Target, a helix-turn-helix domain containing protein: MYIRDEDLRRNLELLLTTKSRNEIVESIKATGVKFHQYNIDRFIQGKAVSIETLKKLDKYVTVTMQLEYNH

Starting nanobody (VHH), numbered sequentially along the chain: QLQLVESGGGLVQAGGSLRLSCTASGSVWIQGWFRQGPGKEREFVAVIFIYNGNMYYVDSVKGRFTISRDNAKNTLYLQMNSLKSEDTAVYYCAADAFVDTSDRYWGKGTRVTVSS

Co-folded model of the target and the binder:
Amino acid sequence: MYIRDEDLRRNLELLLTTKSRNEIVESIKATGVKFHQYNIDRFIQGKAVSIETLKKLDKYVTVTMQLEYNH
Amino acid sequence: QLQLVESGGGLVQAGGSLRLSCTASGSVWIQGWFRQGPGKEREFVAVIFIYNGNMYYVDSVKGRFTISRDNAKNTLYLQMNSLKSEDTAVYYCAADAFVDTSDRYWGKGTRVTVSS
């Protein structure tokens, strides 16, 4: 699924309304990839992050939004 | 440890208004309101992302509740209009501290009772 940075950030913020940053970081790490809270904090602030970080965030948000918003 | 102190709860008739306040003891990144009605689980109400000003509301309060913040006082507000009996709950302030932890902090809550 294609998501612009602004759309990705908005959806991540929606998830942060009910989830902590730690919960999100641990969920990403549970898929077997390296991920640190620094990466989520930089992205939300609008600072540069790696393409790998963007792909990890995009995958997490896409899957999580489908699971929580599709019945 | 970040401390959050809520105030402004009380008893109000249906259709009335209340304004809740939440003052934080330190820098916060995300601040918002949750509520827990009698016999129910805590639910999200409204949140502001202080960094960019983005605001989000649960659908049931859209158009009736307004979140706002006085940055100089480090205080979050919830203006609640057109109150309904289903809005009866303990309202909790929640916040994420700026960059030093991933934990979410919670206030003790302020009780709102809407009588019909």

All structures and changes in binding described here were computed by structure prediction, and none was measured.

## Variant 1: F49Y

F49Y reduced predicted binding. In the starting design, which served as the first template, binder F49 lay against E13 and L16 on a target helix. With tyrosine there, the nanobody could not be placed reliably on the target. The edit added only a hydroxyl, which suggests that the site had little room for a polar group at the tip of the ring. F49 was kept.

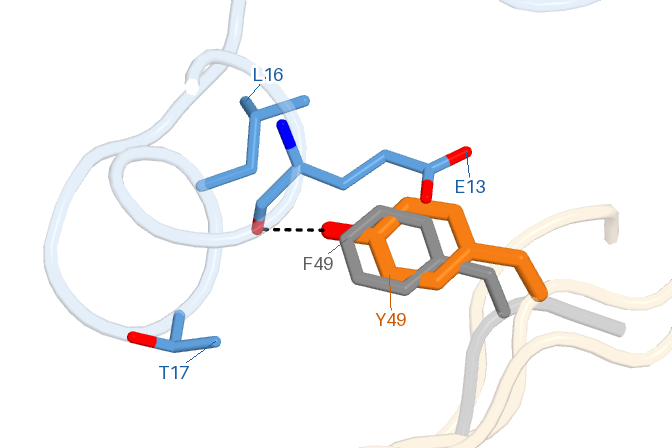
F49Y, with the old side chain in gray, the new one in orange and target E13, L16 and T17 in blue. Throughout, dashed lines are the polar contacts of just the one model drawn; the description keeps to bonds found in a majority of the models.

## Variant 2: Y56Q

Modeling suggested that, upon Y56Q, the binder lost affinity for the target. Binder Y56 had hydrogen-bonded to target E13 while covering E13, L14 and T17 on the helix surface, and the variant gave no dependable binding arrangement. Glutamine can donate a hydrogen bond, but it probably could not replace the broad, rigid surface of the ring. The edit was dropped.

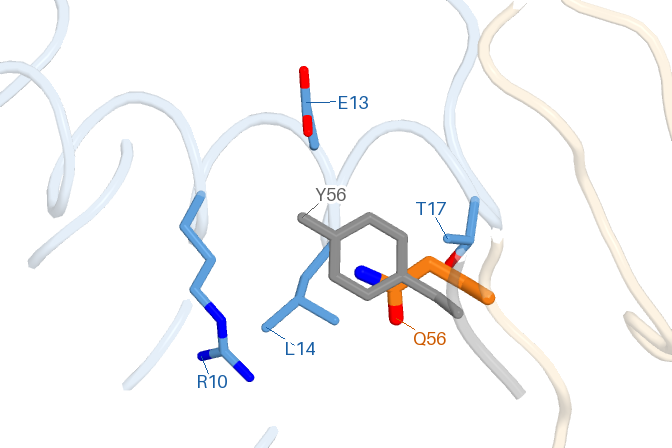
Y56Q beside target R10, E13, L14 and T17.

## Variant 3: R104Y

In silico, the R104Y variant's affinity declined relative to the template. Binder R104, in CDR3, had hydrogen-bonded to the backbone of target L16, T17 and K19, where the helix gives way to a loop. Arginine suits such a site because its guanidinium group can donate to several exposed carbonyls at once, which a tyrosine hydroxyl cannot. This may explain the decline, although the variant's placement was too uncertain to assign contacts. R104 was retained.

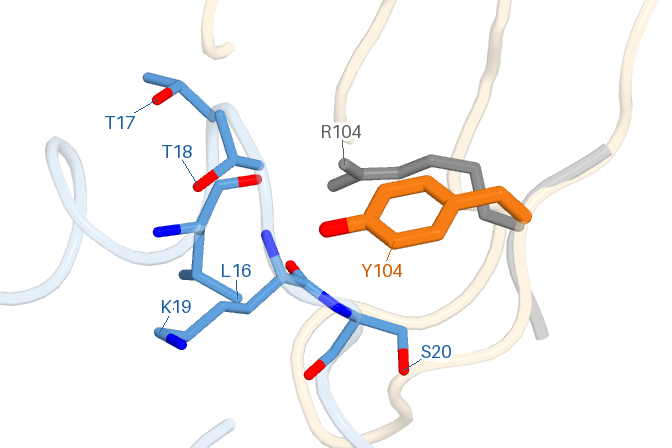
R104Y, superimposed on the template's pose, with target L16, T17, T18, K19 and S20.

## Variant 4: F49S

The predicted effect of F49S was weaker binding, and the edit was discarded. No well-defined complex emerged. Serine is small and polar, and presumably left bare the surface of target E13 and L16 that binder F49 had covered. Together with F49Y, this pointed to a site that favored a nonpolar side chain of about phenylalanine's size.

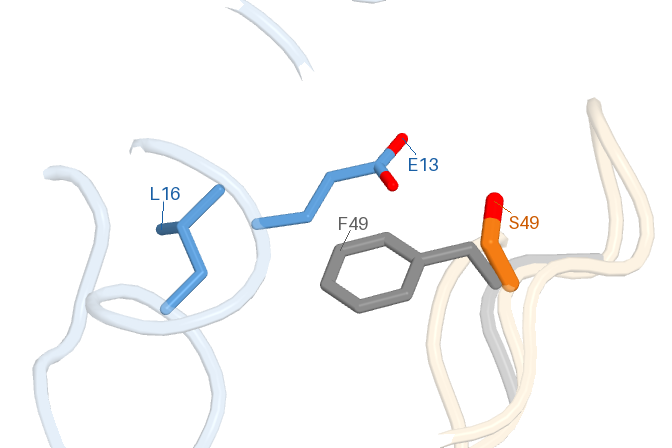
F49S, overlaid on the template's pose, with target E13 and L16.

## Variant 5: W29L and D96L

Upon W29L and D96L together, the modeled binder lost affinity. In the template, binder W29 rested on target D41 and I44, and binder D96 formed a salt bridge with target R21. Neither leucine could be assigned contacts because the complex was uncertain. Removing the charged partner of R21 was a plausible cause, but this variant did not separate the edits. The pair was not adopted.

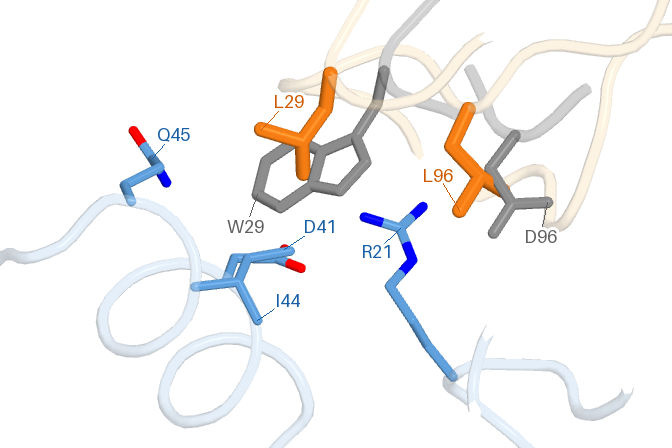
W29L and D96L with target R21, D41, I44 and Q45.

## Variant 6: Y51N

The Y51N variant's computed affinity was on par with that of the template. Binder Y51, in CDR2, had leaned on target I44 and Q45, whereas N51 hydrogen-bonded to the backbone of I44. The polar contact may have compensated for the lost packing, so an aromatic ring seemed dispensable here. With no gain, the template kept Y51.

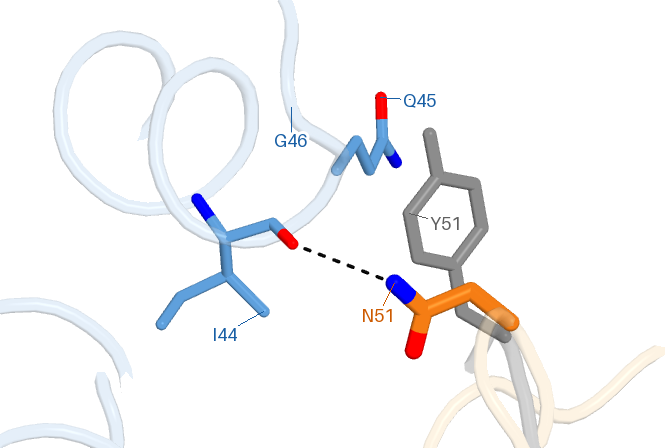
Y51N near target I44, Q45 and G46.

## Variant 7: A97Y

A97Y left predicted binding essentially as it was. Binder A97 had only grazed target R21, and Y97 formed a hydrogen bond to that residue through its own backbone. Such a bond does not require a particular side chain, and the added ring apparently found nothing useful to rest on. The edit was not carried forward.

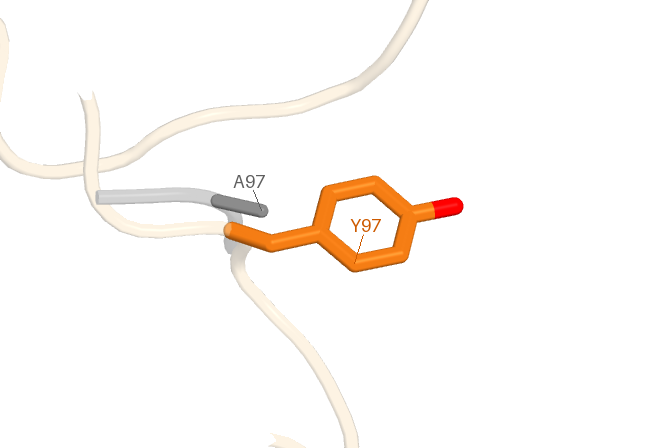
A97Y, with no target residue near enough to be shown.

## Variant 8: N54H

Modeling suggested that, upon N54H, the binder retained its affinity. Binder N54 had hydrogen-bonded to target E13, and H54 preserved that bond while also lying against the glutamate. Elsewhere, binder Y51 lost contact with target I44. Both asparagine and histidine can donate to a carboxylate, which probably explains why the exchange was tolerated. The template was unchanged.

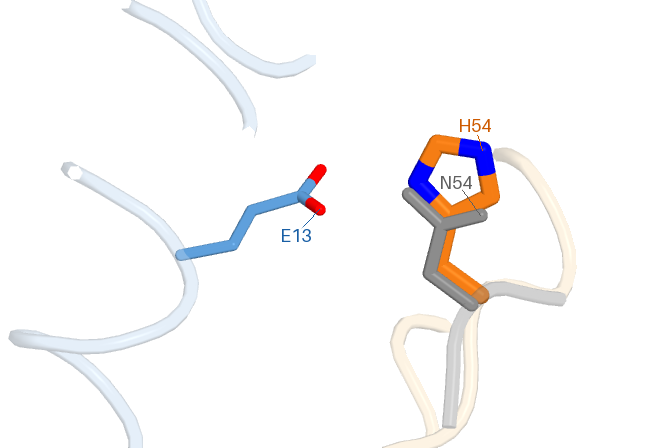
N54H next to target E13.

## Variant 9: Y56F

In silico, the Y56F variant's affinity fell below that of the template, and its position on the target was poorly defined. The edit preserved the ring that had covered target E13, L14 and T17 but removed the hydroxyl available for bonding to E13. Read alongside Y56Q, it suggested that neither a ring nor a polar group sufficed alone. Binder Y56 stayed.

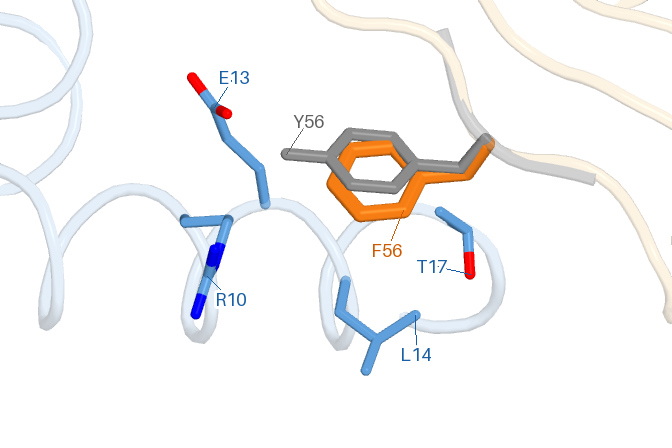
Y56F with target R10, E13, L14 and T17.

## Variant 10: V99D

V99D made little difference to predicted binding. Binder V99 had no consistent contact with the target, and D99 made only glancing contact with target R21 and Q37, forming no salt bridge. The backbone hydrogen bond from binder T101 to target R21 was lost. Placing another acid near the arginine thus brought no evident benefit, and V99 was kept.

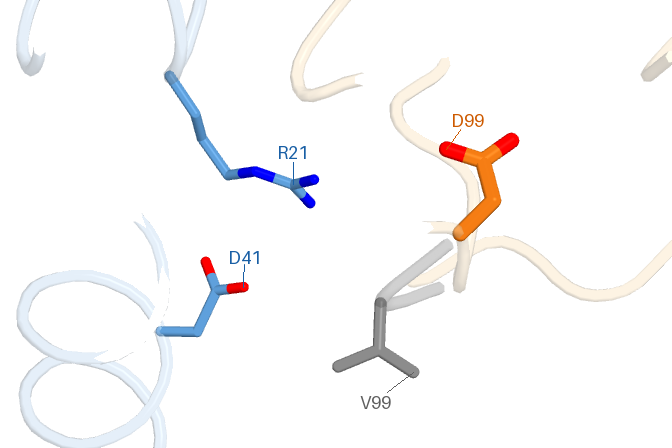
V99D with target R21 and D41.

## Variant 11: W29L and F98P

Modeling suggested that, upon W29L and F98P, the binder gained a great deal of affinity. Binder L29, in CDR1, kept the tryptophan's contacts with target D41 and I44 and also reached Q45. Binder F98 had brushed target Q45, whereas P98 had no persistent contact. Nearby, binder I30 came to rest on target I44 and the backbone of binder V99 bonded to target Q37, while binder Y51 lost contact with I44.

The smaller leucine may have fitted the helix more closely, and proline may have restrained CDR3 in a favorable shape, but neither edit was tested alone. The result also made D96L the likelier cause of the loss in variant 5. The design carrying W29L and F98P became the template.

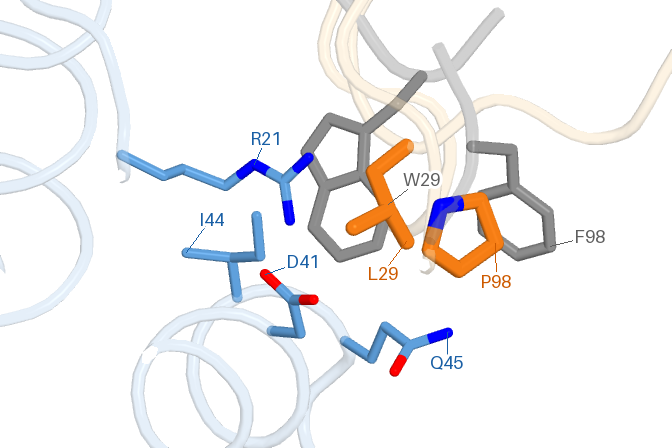
W29L and F98P with target R21, D41, I44 and Q45.

## Variant 12: A97L and D100G

With A97L and D100G, computed affinity declined relative to the new template. Binder A97 now had a backbone hydrogen bond to target R21, and L97 preserved it. G100 gave up the marginal contacts of binder D100 with target H36 and Q37. In addition, binder L29 no longer met target D41, and the bond from binder V99 to target Q37 disappeared. These losses suggested a shift in CDR3, for which either edit could have been responsible. Both were dropped.

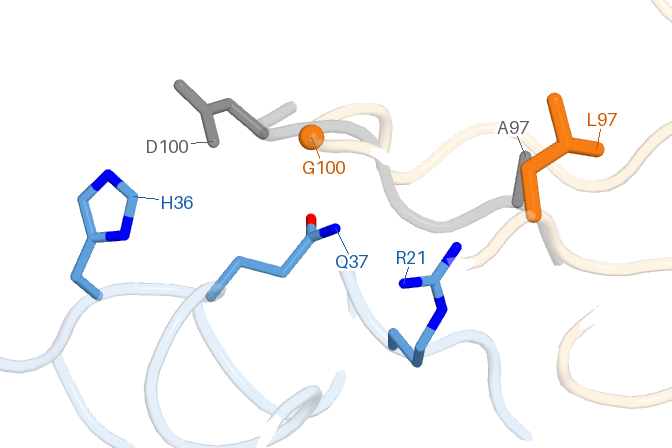
A97L and D100G with target R21, H36 and Q37.

## Variant 13: D100F and R104S

Together, D100F and R104S reduced predicted binding. Binder R104 had bonded to the backbone of target L16 and K19, and binder D100 had lightly touched target H36 and Q37. Neither replacement held a stable contact, and binder V99 again lost its bond to Q37. A cost from removing the arginine would agree with R104Y, although D100F may have contributed. The template remained as it was.

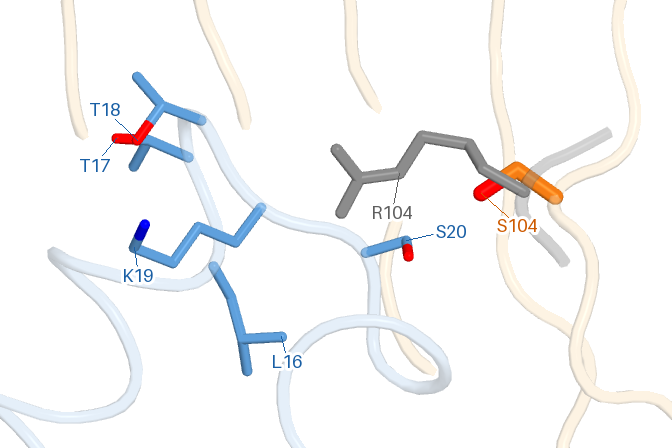
R104S with target L16, T17, T18, K19 and S20.

## Variant 14: Y56W

Upon Y56W, the binder was predicted to lose affinity. Like the tyrosine, binder W56 hydrogen-bonded to target E13 and covered E13, L14 and T17, and it extended to target R10 as well. The contacts therefore did not explain the loss. The bulkier indole may have satisfied them with poorer geometry. Y56 was retained.

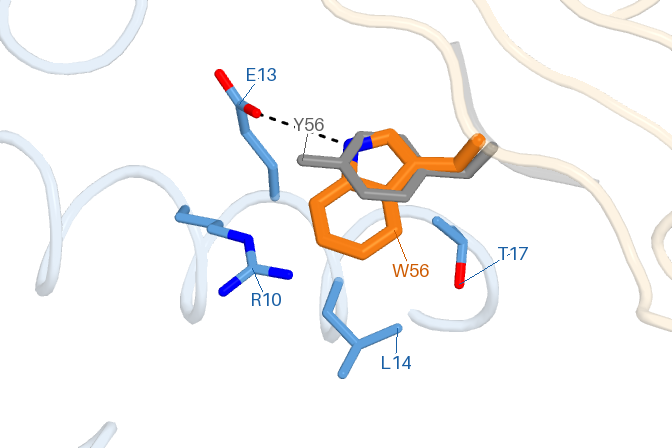
Y56W against target R10, E13, L14 and T17.

## Variant 15: N54Y

In silico, the N54Y variant's affinity was lower than the template's. Binder Y54 lay against target R10 and lacked the asparagine's hydrogen bond to target E13. Binder Y51 gained a bond to E13 and contact with target I44, while binder I30 lost its contact with I44. Since histidine had been tolerated in the earlier template, position 54 seemed to favor a donor compact enough to engage E13. The edit was not adopted.

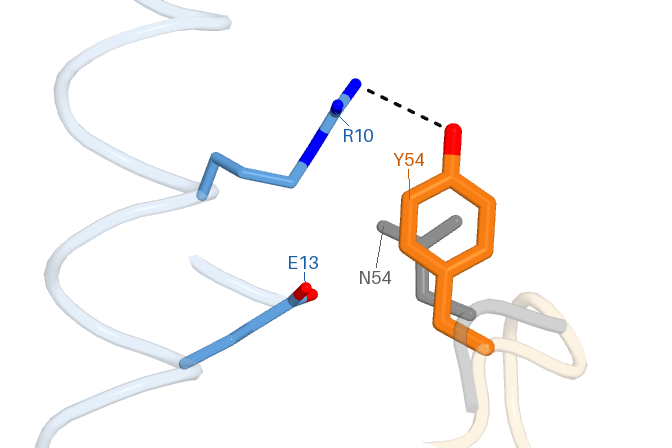
N54Y with target R10 and E13.

## Variant 16: T101G

T101G boosted predicted binding. Binder residue 101 only skimmed target Q37 both before and after the edit, but its neighbor S102 gained a hydrogen bond to target R21. Glycine permits backbone angles that are unfavorable for the β-branched threonine, so the benefit probably arose indirectly, through the shape of CDR3. The edit joined W29L and F98P in the template.

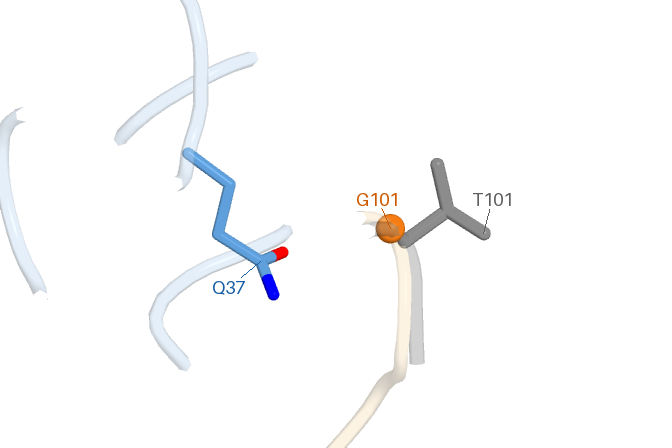
T101G near target Q37.

## Variant 17: Y51N

Modeling suggested that the binder retained its affinity when Y51N was made in the updated template. Here binder Y51 lay on target Q45 and G46, while N51 stayed against Q45 and hydrogen-bonded to its backbone. As in variant 6, this end of the target helix appeared to accept either aromatic packing or a small polar partner. Y51 was left in place.

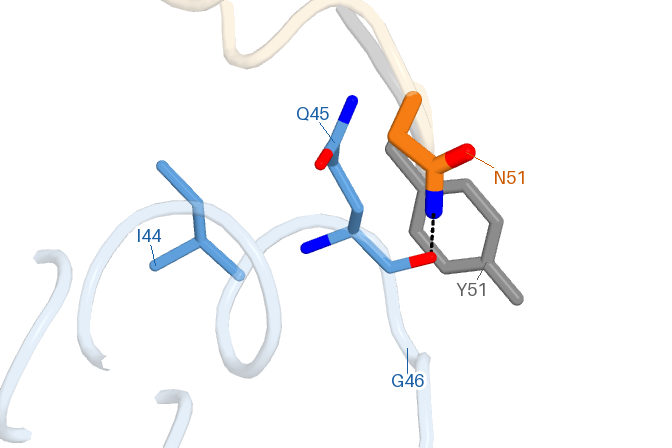
Y51N beside target I44, Q45 and G46.

## Variant 18: I30S

The I30S variant's computed affinity improved over the template. Binder I30 had contacted target L16 and I44, whereas S30 made no lasting contact. Elsewhere, binder Y51 gained packing against target R9, and binder Y56 bonded to the backbone of target R10. Binder F44 and V47 lost their contacts with target T18 and T17, respectively. The smaller side chain may have let the nanobody settle toward the R9 and R10 end of the helix, outweighing the lost hydrophobic contact. I30S was carried forward.

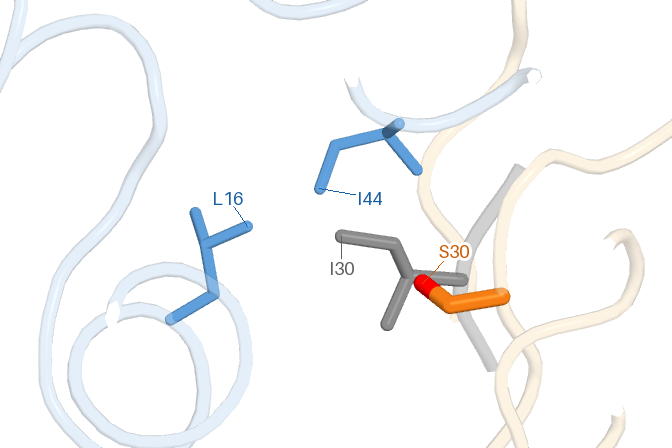
I30S with target L16 and I44.

## Best design and target preferences

Variant 18 ranked highest overall. It carried W29L, I30S, F98P and T101G, and its predicted binding was far better than that of the starting design, with a confidently modeled interface.

Final sequence: QLQLVESGGGLVQAGGSLRLSCTASGSVLSQGWFRQGPGKEREFVAVIFIYNGNMYYVDSVKGRFTISRDNAKNTLYLQMNSLKSEDTAVYYCAADAPVDGSDRYWGKGTRVTVSS

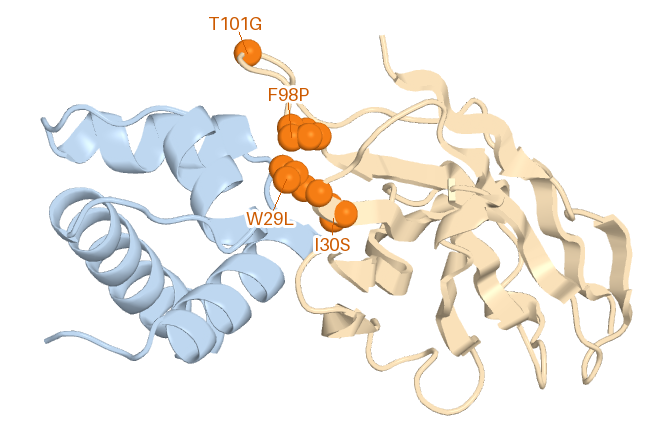
The final complex, with the target in pale blue, the binder in pale orange and the side chains that differ from the start as orange spheres.

Along the target helix bearing E13, L16 and T17, the predictions favored closely fitted aromatic rings together with hydrogen-bond donors. Phenylalanine at binder position 49 and tyrosine at 56 outranked every replacement tried, and binder F44, which was never edited, also rested on target T17. Binder N52, N54 and Y56 all bonded to target E13, and position 54 accepted histidine but fared worse with tyrosine. The predictions also favored keeping arginine at binder position 104, for the backbone of target L16 and K19, and probably aspartate at 96, for the charge of target R21.

On the target surface from Q37 to Q45, the best modeled interface placed binder L29 against D41, I44 and Q45 and used the backbones of binder V99 and S102 to bond to Q37. Leucine at 29 was favored in combination with proline at 98, while position 51 accepted tyrosine or asparagine. Serine at 30 and glycine at 101 improved predicted binding with little or no contact of their own, apparently by letting other binder residues engage. The predictions argued against resizing or changing the polarity of the rings at 49 and 56, replacing R104, and making the paired edits that removed D96 or D100.